The starting design was a 79-residue helical minibinder directed at a chloramphenicol phosphotransferase-like protein from Lachnospiraceae.

Target sequence, possibly a single domain: MEKGQIIWLNGVSSSGKSSLTQELQKIFPVPYFCIGQDTFTDIIAPCESGYFNGIDGDSLWYMAVDAMYHTIRTYSDMGLNVIVDHVVLNQEDGKEQNLFNSCRDTLKNYPLTFVKVICSLEELKRREVSRGDRDIGNAEWQVKQGLYPLDGYDVVVDTNKMSLQECAQKIYKTFK

Starting binder: MMRFIFKFFRRYAEKYGGEEAIKYFLPLVEDEDLEAFALMALGHAEDDEEVERYERVLRENIGDDEIVDAAVEEFKERL

This is the structural model for those sequences.
């Protein structure tokens, strides 16, 4: 059975991945499912007796990311095309990198297009304020950690220097 | 931890208050991330009075005023 295409967007918070996903969906001649990290982490339901008072929130966050990774493989195995909206960081303890690397090892024979989405720090800071997003400082913190991996991308797009349509076309040309 | 804190600080603050959210999450923050945490917390303030209150709580609980000074300066620059 033919595997579904995986277009993996890796970029920091506020770099434009959600809007870029919408542009990609407009230009592809077949439907693509959008799978985002937030979909999986947003459904972590806090409760007064556990989530905030004794359960390691960091562990729950990584479990949600791992669930997303399983979901990506499942969709591709079913022949479903996916765009992945993700942030993988080069954090000190290595946990994020190890989880991501484990996922990539399982995807070696999958049709994967790996995209780096960049944007200048100055523009990221401006977007955090102008959008009314209360996560001020998140993009800068992520930039300080650094995107993981450093290289190995099929294509790099800059949402500050290029329009979303230009970014999507560049990805599409790489994909074919 | 910061990935989790950036995601859920607002939910905690909406339920228990911003000052309580600062006190709750701060012990979980590594020293290298304290300035980023302080900046994020100030960014959740809805007016100047909350900024002052959150700044006070941050100074009372972060033992290094230089960290809070840097976060306040950056916060004001972004406004």
């Amino acid at each position: 059975m033919e595997k579904g295409q995986i277009i993996w967007l890796n970029g920091v918070s506020s770099s434009g991945k959600s809007s870029l996903t919408q542009e990609l969906q407009k230009i592809f001649p077949v439907p693509y499912f959008c799978i985002g990290q937030d979909t999986f982490t947003d459904i972590i339901a806090p409760c007064e007796s556990g989530y905030f008072n004794g359960i390691d929130g960091d562990s729950l966050w990584y479990m949600a990311v791992d669930a997303m990774y399983h979901t990506i493989r499942t969709y591709s195995d079913m022949g479903l095309n996916v765009i992945v909206d993700h942030v993988v960081l080069n954090q000190e303890d290595g946990k994020e990198q190890n989880l991501f690397n484990s996922c990539r090892d399982t995807l070696k024979n999958y049709p994967l297009t790996f995209v780096k989405v960049i944007c200048s720090l100055e523009e990221l800071k401006r977007r955090e304020v102008s959008r009314g997003d209360r996560d001020i400082g998140n993009a800068e913190w992520q930039v300080k950690q650094g995107l993981y991996p450093l290289d190995g991308y099929d294509v790099v797009v800059d949402t500050n220097k290029m329009s979303l349509q230009e970014c999507a076309q560049k990805i599409y040309k790489t994909f074919k | 931890m910061m990935r989790f804190i950036f995601k859920f600080f607002r939910r905690y603050a909406e339920k228990y208050g911003g000052e309580e959210a600062i006190k709750y999450f701060l012990p979980l923050v590594e020293d290298e991330d304290l300035e980023a945490f302080a900046l994020m917390a100030l960014g959740h303030a809805e007016d100047d009075e909350e900024v002052e209150r959150y700044e006070r709580v941050l100074r009372e609980n972060i033992g290094d005023d230089e960290i809070v000074d840097a976060a306040v300066e950056e916060f004001k620059e972004r406004l």

Binder helix 1 supplied most of the interface. Its M2, R3 and F6 lay against target W141, while R3 formed a salt bridge to target E96 and K7 paired with target D38 and D42. From helix 3, D33 hydrogen-bonded to target W141 and L39 rested on target I136 and G137. Helix 5 placed E74 and R78 near target K125 and E140. All structures and binding effects described here were computed, not measured, and may be mistaken.

## Candidate 1: D33→T

D33→T was disfavored by the calculation relative to the starting design. Aspartate had hydrogen-bonded to target W141, whereas threonine only grazed it. The shorter reach of a hydroxyl may have made it a poorer partner for the indole NH than a carboxylate.

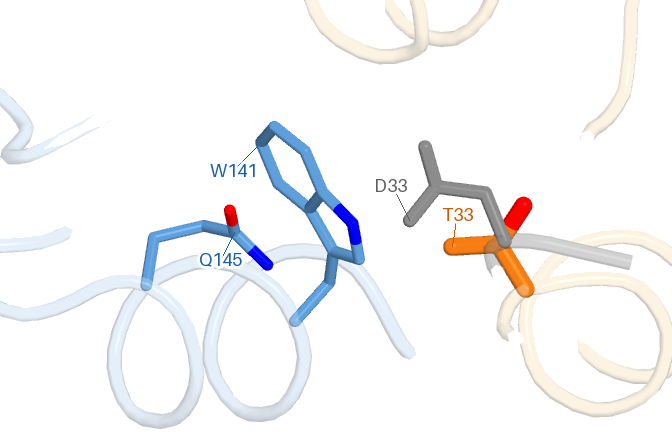
D33→T near target W141 and Q145, with the old side chain in gray, the new one in orange and target residues in blue. In every panel, a dashed line is a polar contact in that particular model; the text counts only contacts that most of the models share.

## Candidate 2: R10→G/V29→A/E32→K

The calculation favored R10→G/V29→A/E32→K, which became the running best. Binder R10 had lain against the likewise positive target R134, and glycine made no lasting contact. Binder E32 had been near the likewise negative target E92, which lysine only brushed. Position 29 stayed off the interface. Binder F6 and H44 gained contacts with target D135, while H44 lost its packing against target R134. Relief of charge repulsion was a plausible explanation, but no replacement was tested alone.

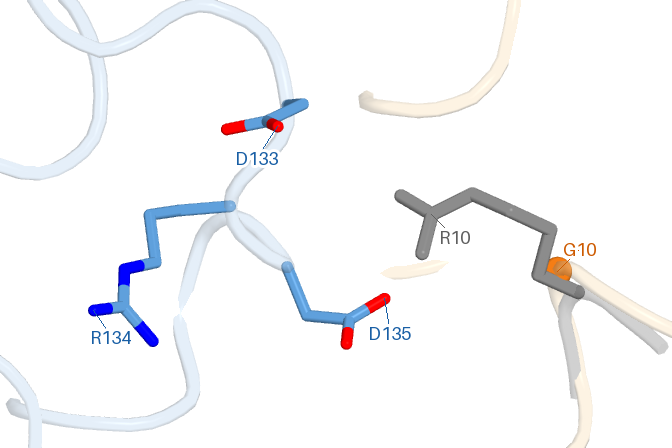
R10→G beside target D133, R134 and D135.

## Candidate 3: M2→I/A36→Q/E74→Y

M2→I/A36→Q/E74→Y was strongly disfavored against the running best. Binder I2 kept methionine's contact with target W141, and Q36 pressed on that ring, which alanine had hardly reached. Y74 gave up the salt bridge to target K125 for contacts with target I136, G137 and E140. Meanwhile, binder F6 and D33 both lost hold of target W141. Crowding at the tryptophan or loss of the salt bridge could have outweighed the new packing.

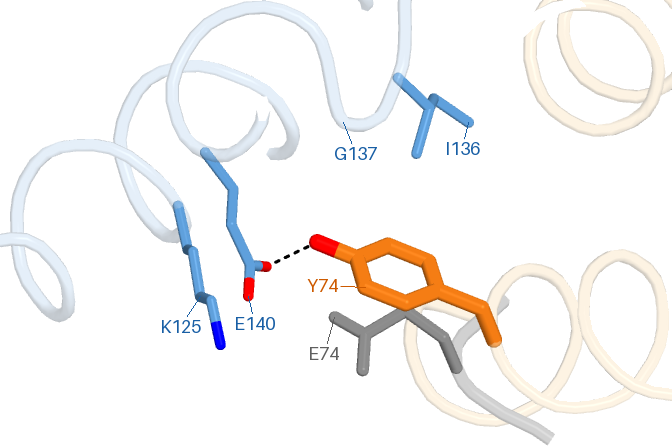
E74→Y among target K125, I136, G137 and E140.

## Candidate 4: M1→F/Y16→M/F25→I

M1→F/Y16→M/F25→I was also heavily disfavored. Binder position 1 kept its backbone hydrogen bond to target D58 but no longer packed against it. Positions 16 and 25 lost faint contacts with target E48 and F52, respectively. These small changes did not account for so large an effect.

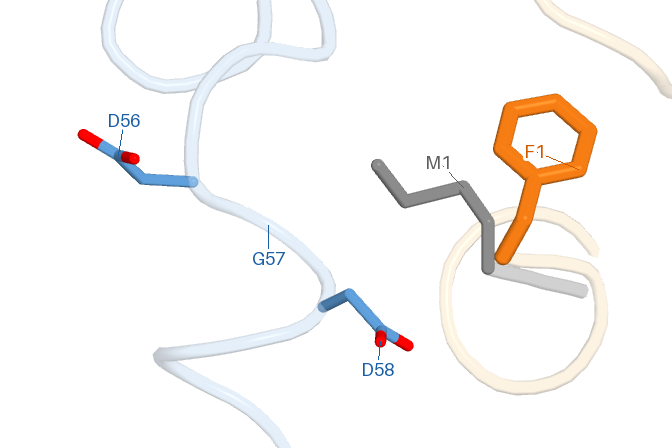
M1→F next to target D56, G57 and D58.

## Candidate 5: F6→L

The calculation disfavored F6→L. Phenylalanine had spanned target D135, G137, N138 and W141, but leucine reached only N138 and W141. Binder H44 also shifted its hydrogen bond from target D135 to the backbone of target R134. A broad, flat ring appeared to cover this surface better than a smaller, branched side chain.

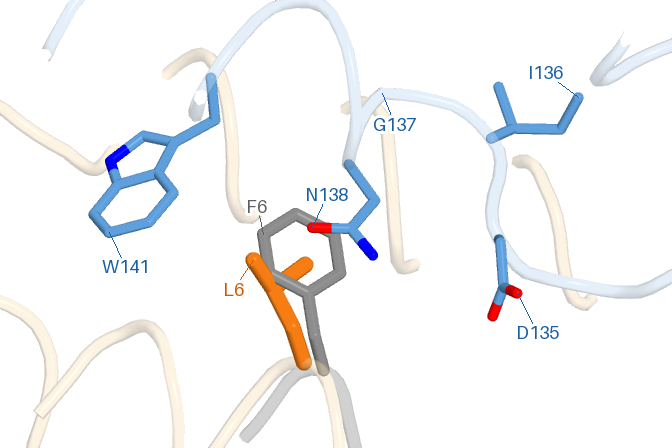
F6→L against target residues D135 through N138 and W141.

## Candidate 6: R78→Y

R78→Y was favored by the calculation and was carried forward into the running best. Arginine had formed salt bridges with target E128 and E140, but sat close to the positive target K125. Tyrosine kept the packing on target K125 and I136, added target V129, and hydrogen-bonded to target E140. A neutral ring with a polar tip probably suited this mixed patch by covering nonpolar atoms without repelling the lysine.

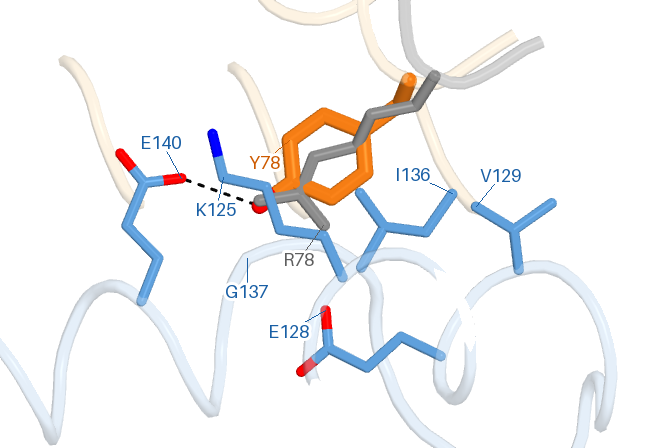
R78→Y among target K125, E128, V129, I136 and E140.

## Candidate 7: Y16→E/Y24→L/Y78→N

Compared with the new running best, Y16→E/Y24→L/Y78→N was disfavored. Binder position 16 lost its light touch on target E48, and position 24 came away from target F52. N78 retained only target V129, giving up K125, I136 and the hydrogen bond to E140. The result was consistent with a need for a large side chain at 78, although the other replacements may have contributed.

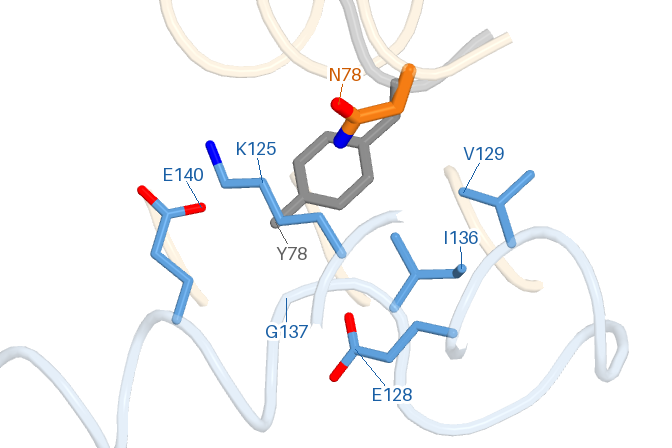
Y78→N near target K125, V129, I136 and E140.

## Candidate 8: F6→I/F8→L/K15→E

F6→I/F8→L/K15→E was disfavored by the calculation. Binder I6 kept target D135 and N138 but lost G137 and W141. Position 8 moved from target I44 to Y51, and position 15 lost contact with target E48, which a glutamate would tend to repel. The reduced coverage at position 6 echoed the leucine result, but its share of the effect was not isolated.

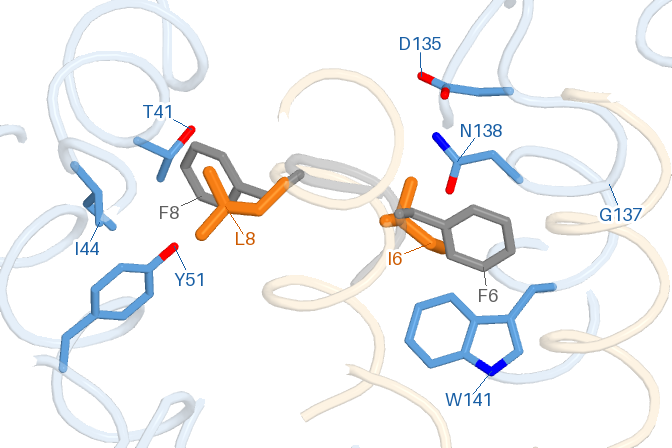
F6→I and F8→L with target I44, Y51, D135, G137, N138 and W141.

## Candidate 9: F6→W

The calculation was essentially indifferent to F6→W, and phenylalanine was retained. Tryptophan preserved phenylalanine's contacts and added target I136, while binder M1, R3 and K7 each lost some packing. Taken with the leucine and isoleucine results, this suggested that an aromatic ring mattered here and that enlarging it added little.

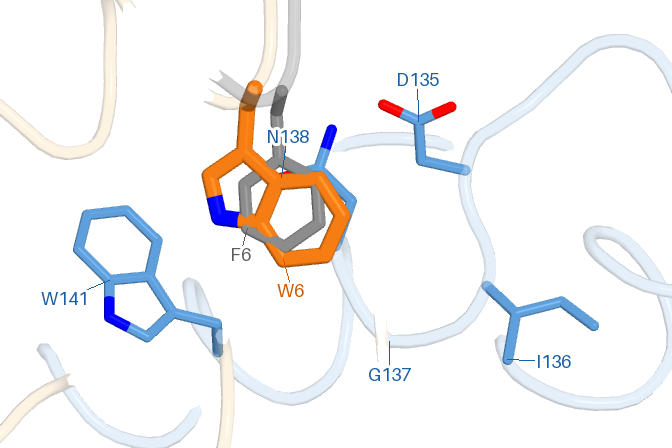
F6→W against target residues D135 through N138 and W141.

## Candidate 10: F4→E/Y16→M/L28→K

F4→E/Y16→M/L28→K was neither favored nor disfavored, and was not kept. Binder E4 still packed on target G57 and gained a hydrogen bond to the backbone of target D58, but approached the negative charges of target D56 and D58. These effects may have offset each other. Neither M16 nor K28 had a lasting target contact. Tolerance of Y16→M here made it a less likely sole cause of the result for candidate 4.

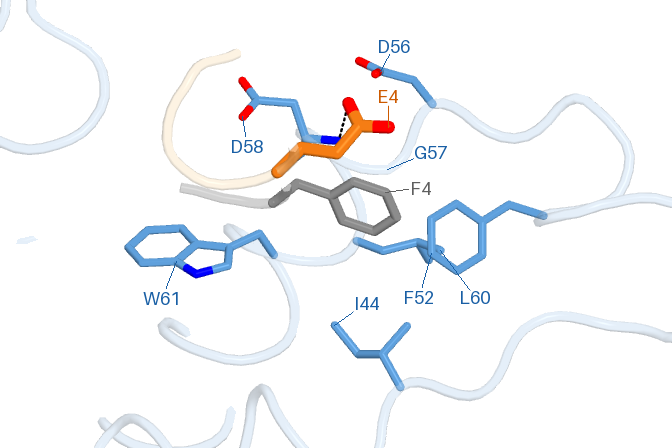
F4→E near target D56, G57 and D58.

## Candidate 11: F4→L

F4→L came out about level with the running best, which stood. Leucine touched target F52 and W61 in addition to G57, while binder R3 lost its packing on target V87. Position 4 seemed permissive, and its broader nonpolar contact brought no gain in predicted binding.

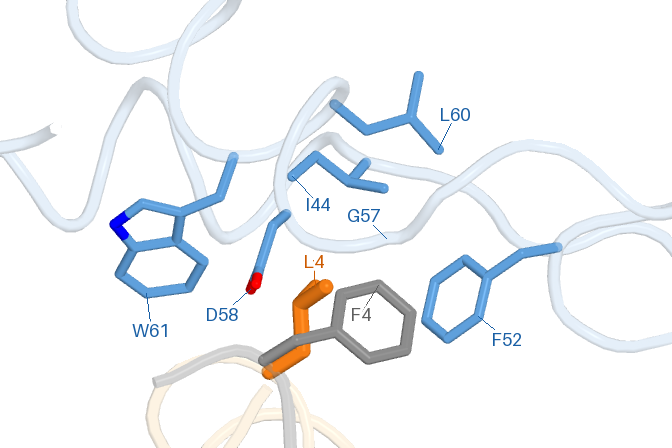
F4→L among target F52, G57 and W61.

## Candidate 12: R3→P

R3→P made little difference to the calculation and was not adopted. Proline still met target W61 and W141, but lost arginine's salt bridge to target E96, its hydrogen bond to the V87 backbone and its packing on V87 and L89. The contacts did not explain this tolerance, though proline is often accommodated in the first turn of a helix.

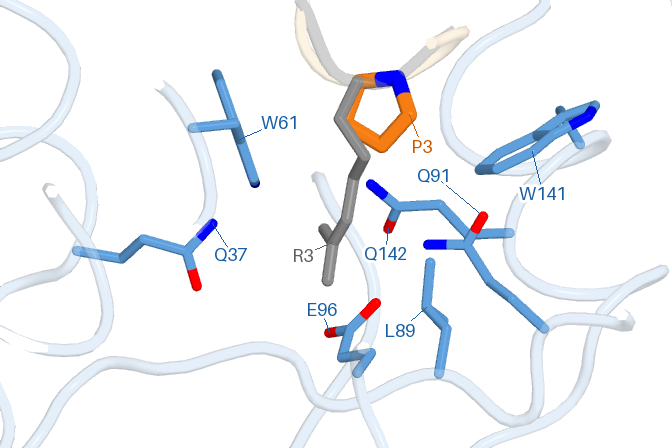
R3→P with target W61, L89, E96 and W141.

## Candidate 13: R11→L/K32→Q/L39→D

The calculation strongly disfavored R11→L/K32→Q/L39→D. Binder position 11 lost its salt bridge and backbone hydrogen bond to target D42, while position 32 remained barely in touch with target E92. L39 had packed on target I136 and G137, whereas aspartate lost that contact and put a negative charge near target E140. Binder Y78 also lost its hydrogen bond to that glutamate. Either the lost pairing or the misplaced charge could have been responsible.

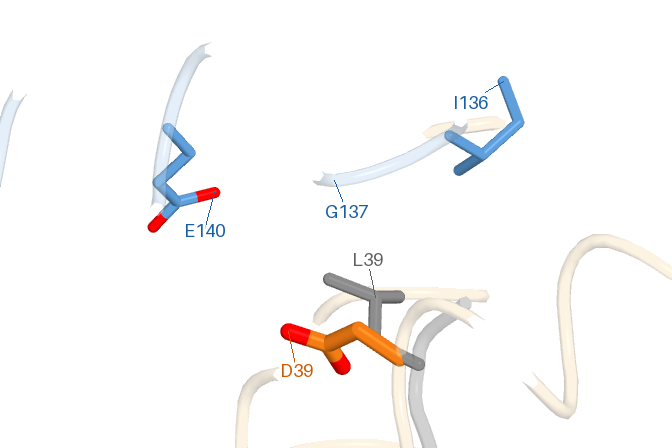
L39→D beside target I136, G137 and E140.

## Candidate 14: K7→A

K7→A left the calculated outcome about the same, so lysine stayed. Alanine gave up salt bridges to target D38 and D42 and a hydrogen bond to target T41, leaving only a faint contact with target W61. The lysine's polar contacts may have done little more than repay the cost of displacing water.

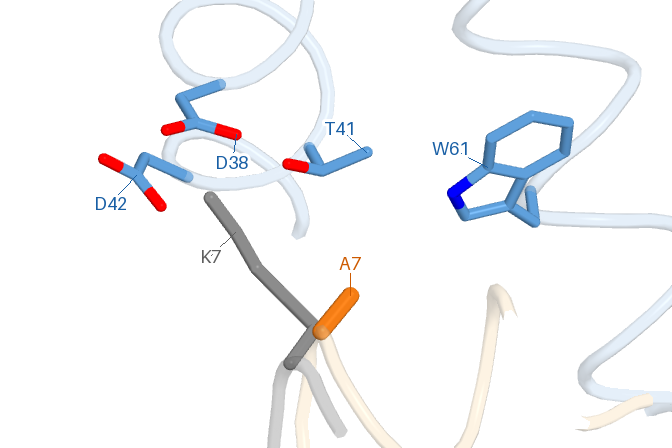
K7→A facing target D38, T41, D42 and W61.

## Candidate 15: M40→H

The calculation showed no clear preference for M40→H, and the running best was unchanged. Histidine kept methionine's packing on target D135 and added a hydrogen bond to the backbone of target I136, while binder Y24 lost target F52. Either side chain appeared acceptable beside this target loop.

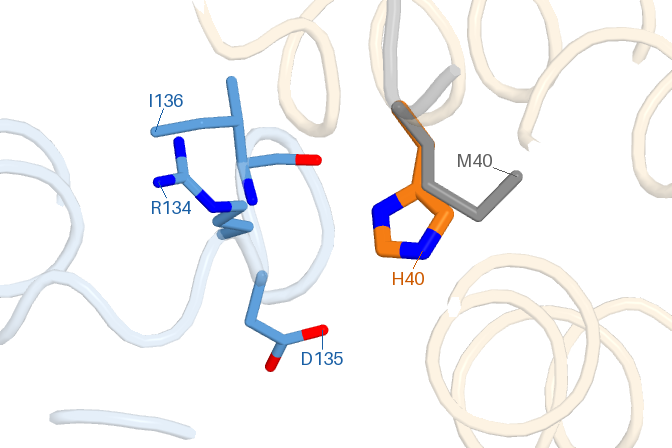
M40→H alongside target R134, D135 and I136.

## Candidate 16: R3→E/K15→E/D33→E

R3→E/K15→E/D33→E was disfavored. Binder E3 kept much of arginine's packing and hydrogen-bonded to target Q91, but the salt bridge to target E96 became a like-charge encounter. Position 15 again lost target E48, while E33 preserved the hydrogen bond to target W141. Because proline had been tolerated at position 3, added negative charge near acidic target residues seemed a likelier cause than the missing salt bridge.

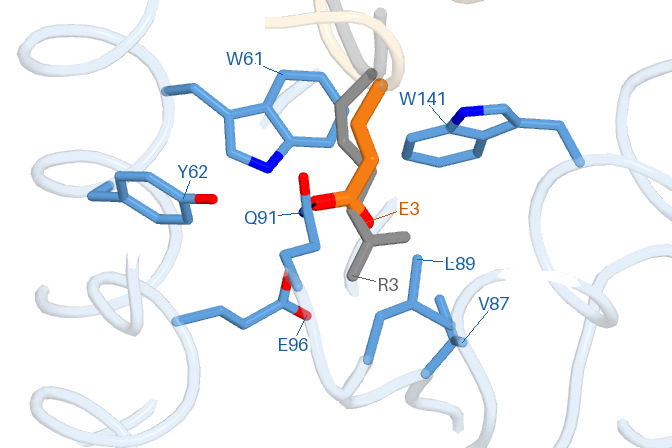
R3→E with target W61, V87, L89, Q91, E96 and W141.

## Overall best design

The best design was candidate 6, carrying R10→G/V29→A/E32→K/R78→Y. The calculation favored it by a wide margin over the start, and its interface was predicted with confidence.

Final binder: MMRFIFKFFGRYAEKYGGEEAIKYFLPLAEDKDLEAFALMALGHAEDDEEVERYERVLRENIGDDEIVDAAVEEFKEYL

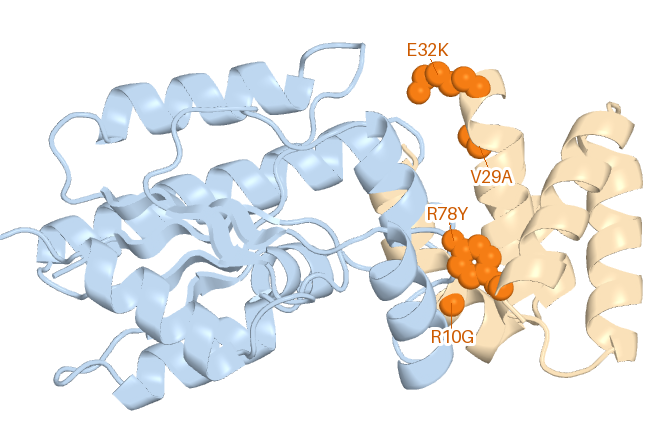
The final complex, with the target in pale blue, the binder in pale orange and the side chains that differ from the start as orange spheres.

The predictions favored a binder anchored on target W141, the nearby D135–N138 stretch and the patch around K125 and E140. The clearest preferences, from single replacements, were an aromatic ring at binder position 6, aspartate over threonine at 33 for hydrogen bonding to target W141, and tyrosine over arginine at 78. Combined replacements gave weaker support for keeping a nonpolar residue at 39, a small one at 36, and the salt bridges from binder R11 to target D42 and binder E74 to target K125. Binder positions 3, 4, 7 and 40 tolerated at least some change, even where they made extensive contacts.

The predictions argued against smaller aliphatic side chains at position 6 and, more tentatively, against positive charge beside target K125 or R134. Designs that added acidic residues near target E48, E96 or E140 were also disfavored, although those replacements were only tested in combination.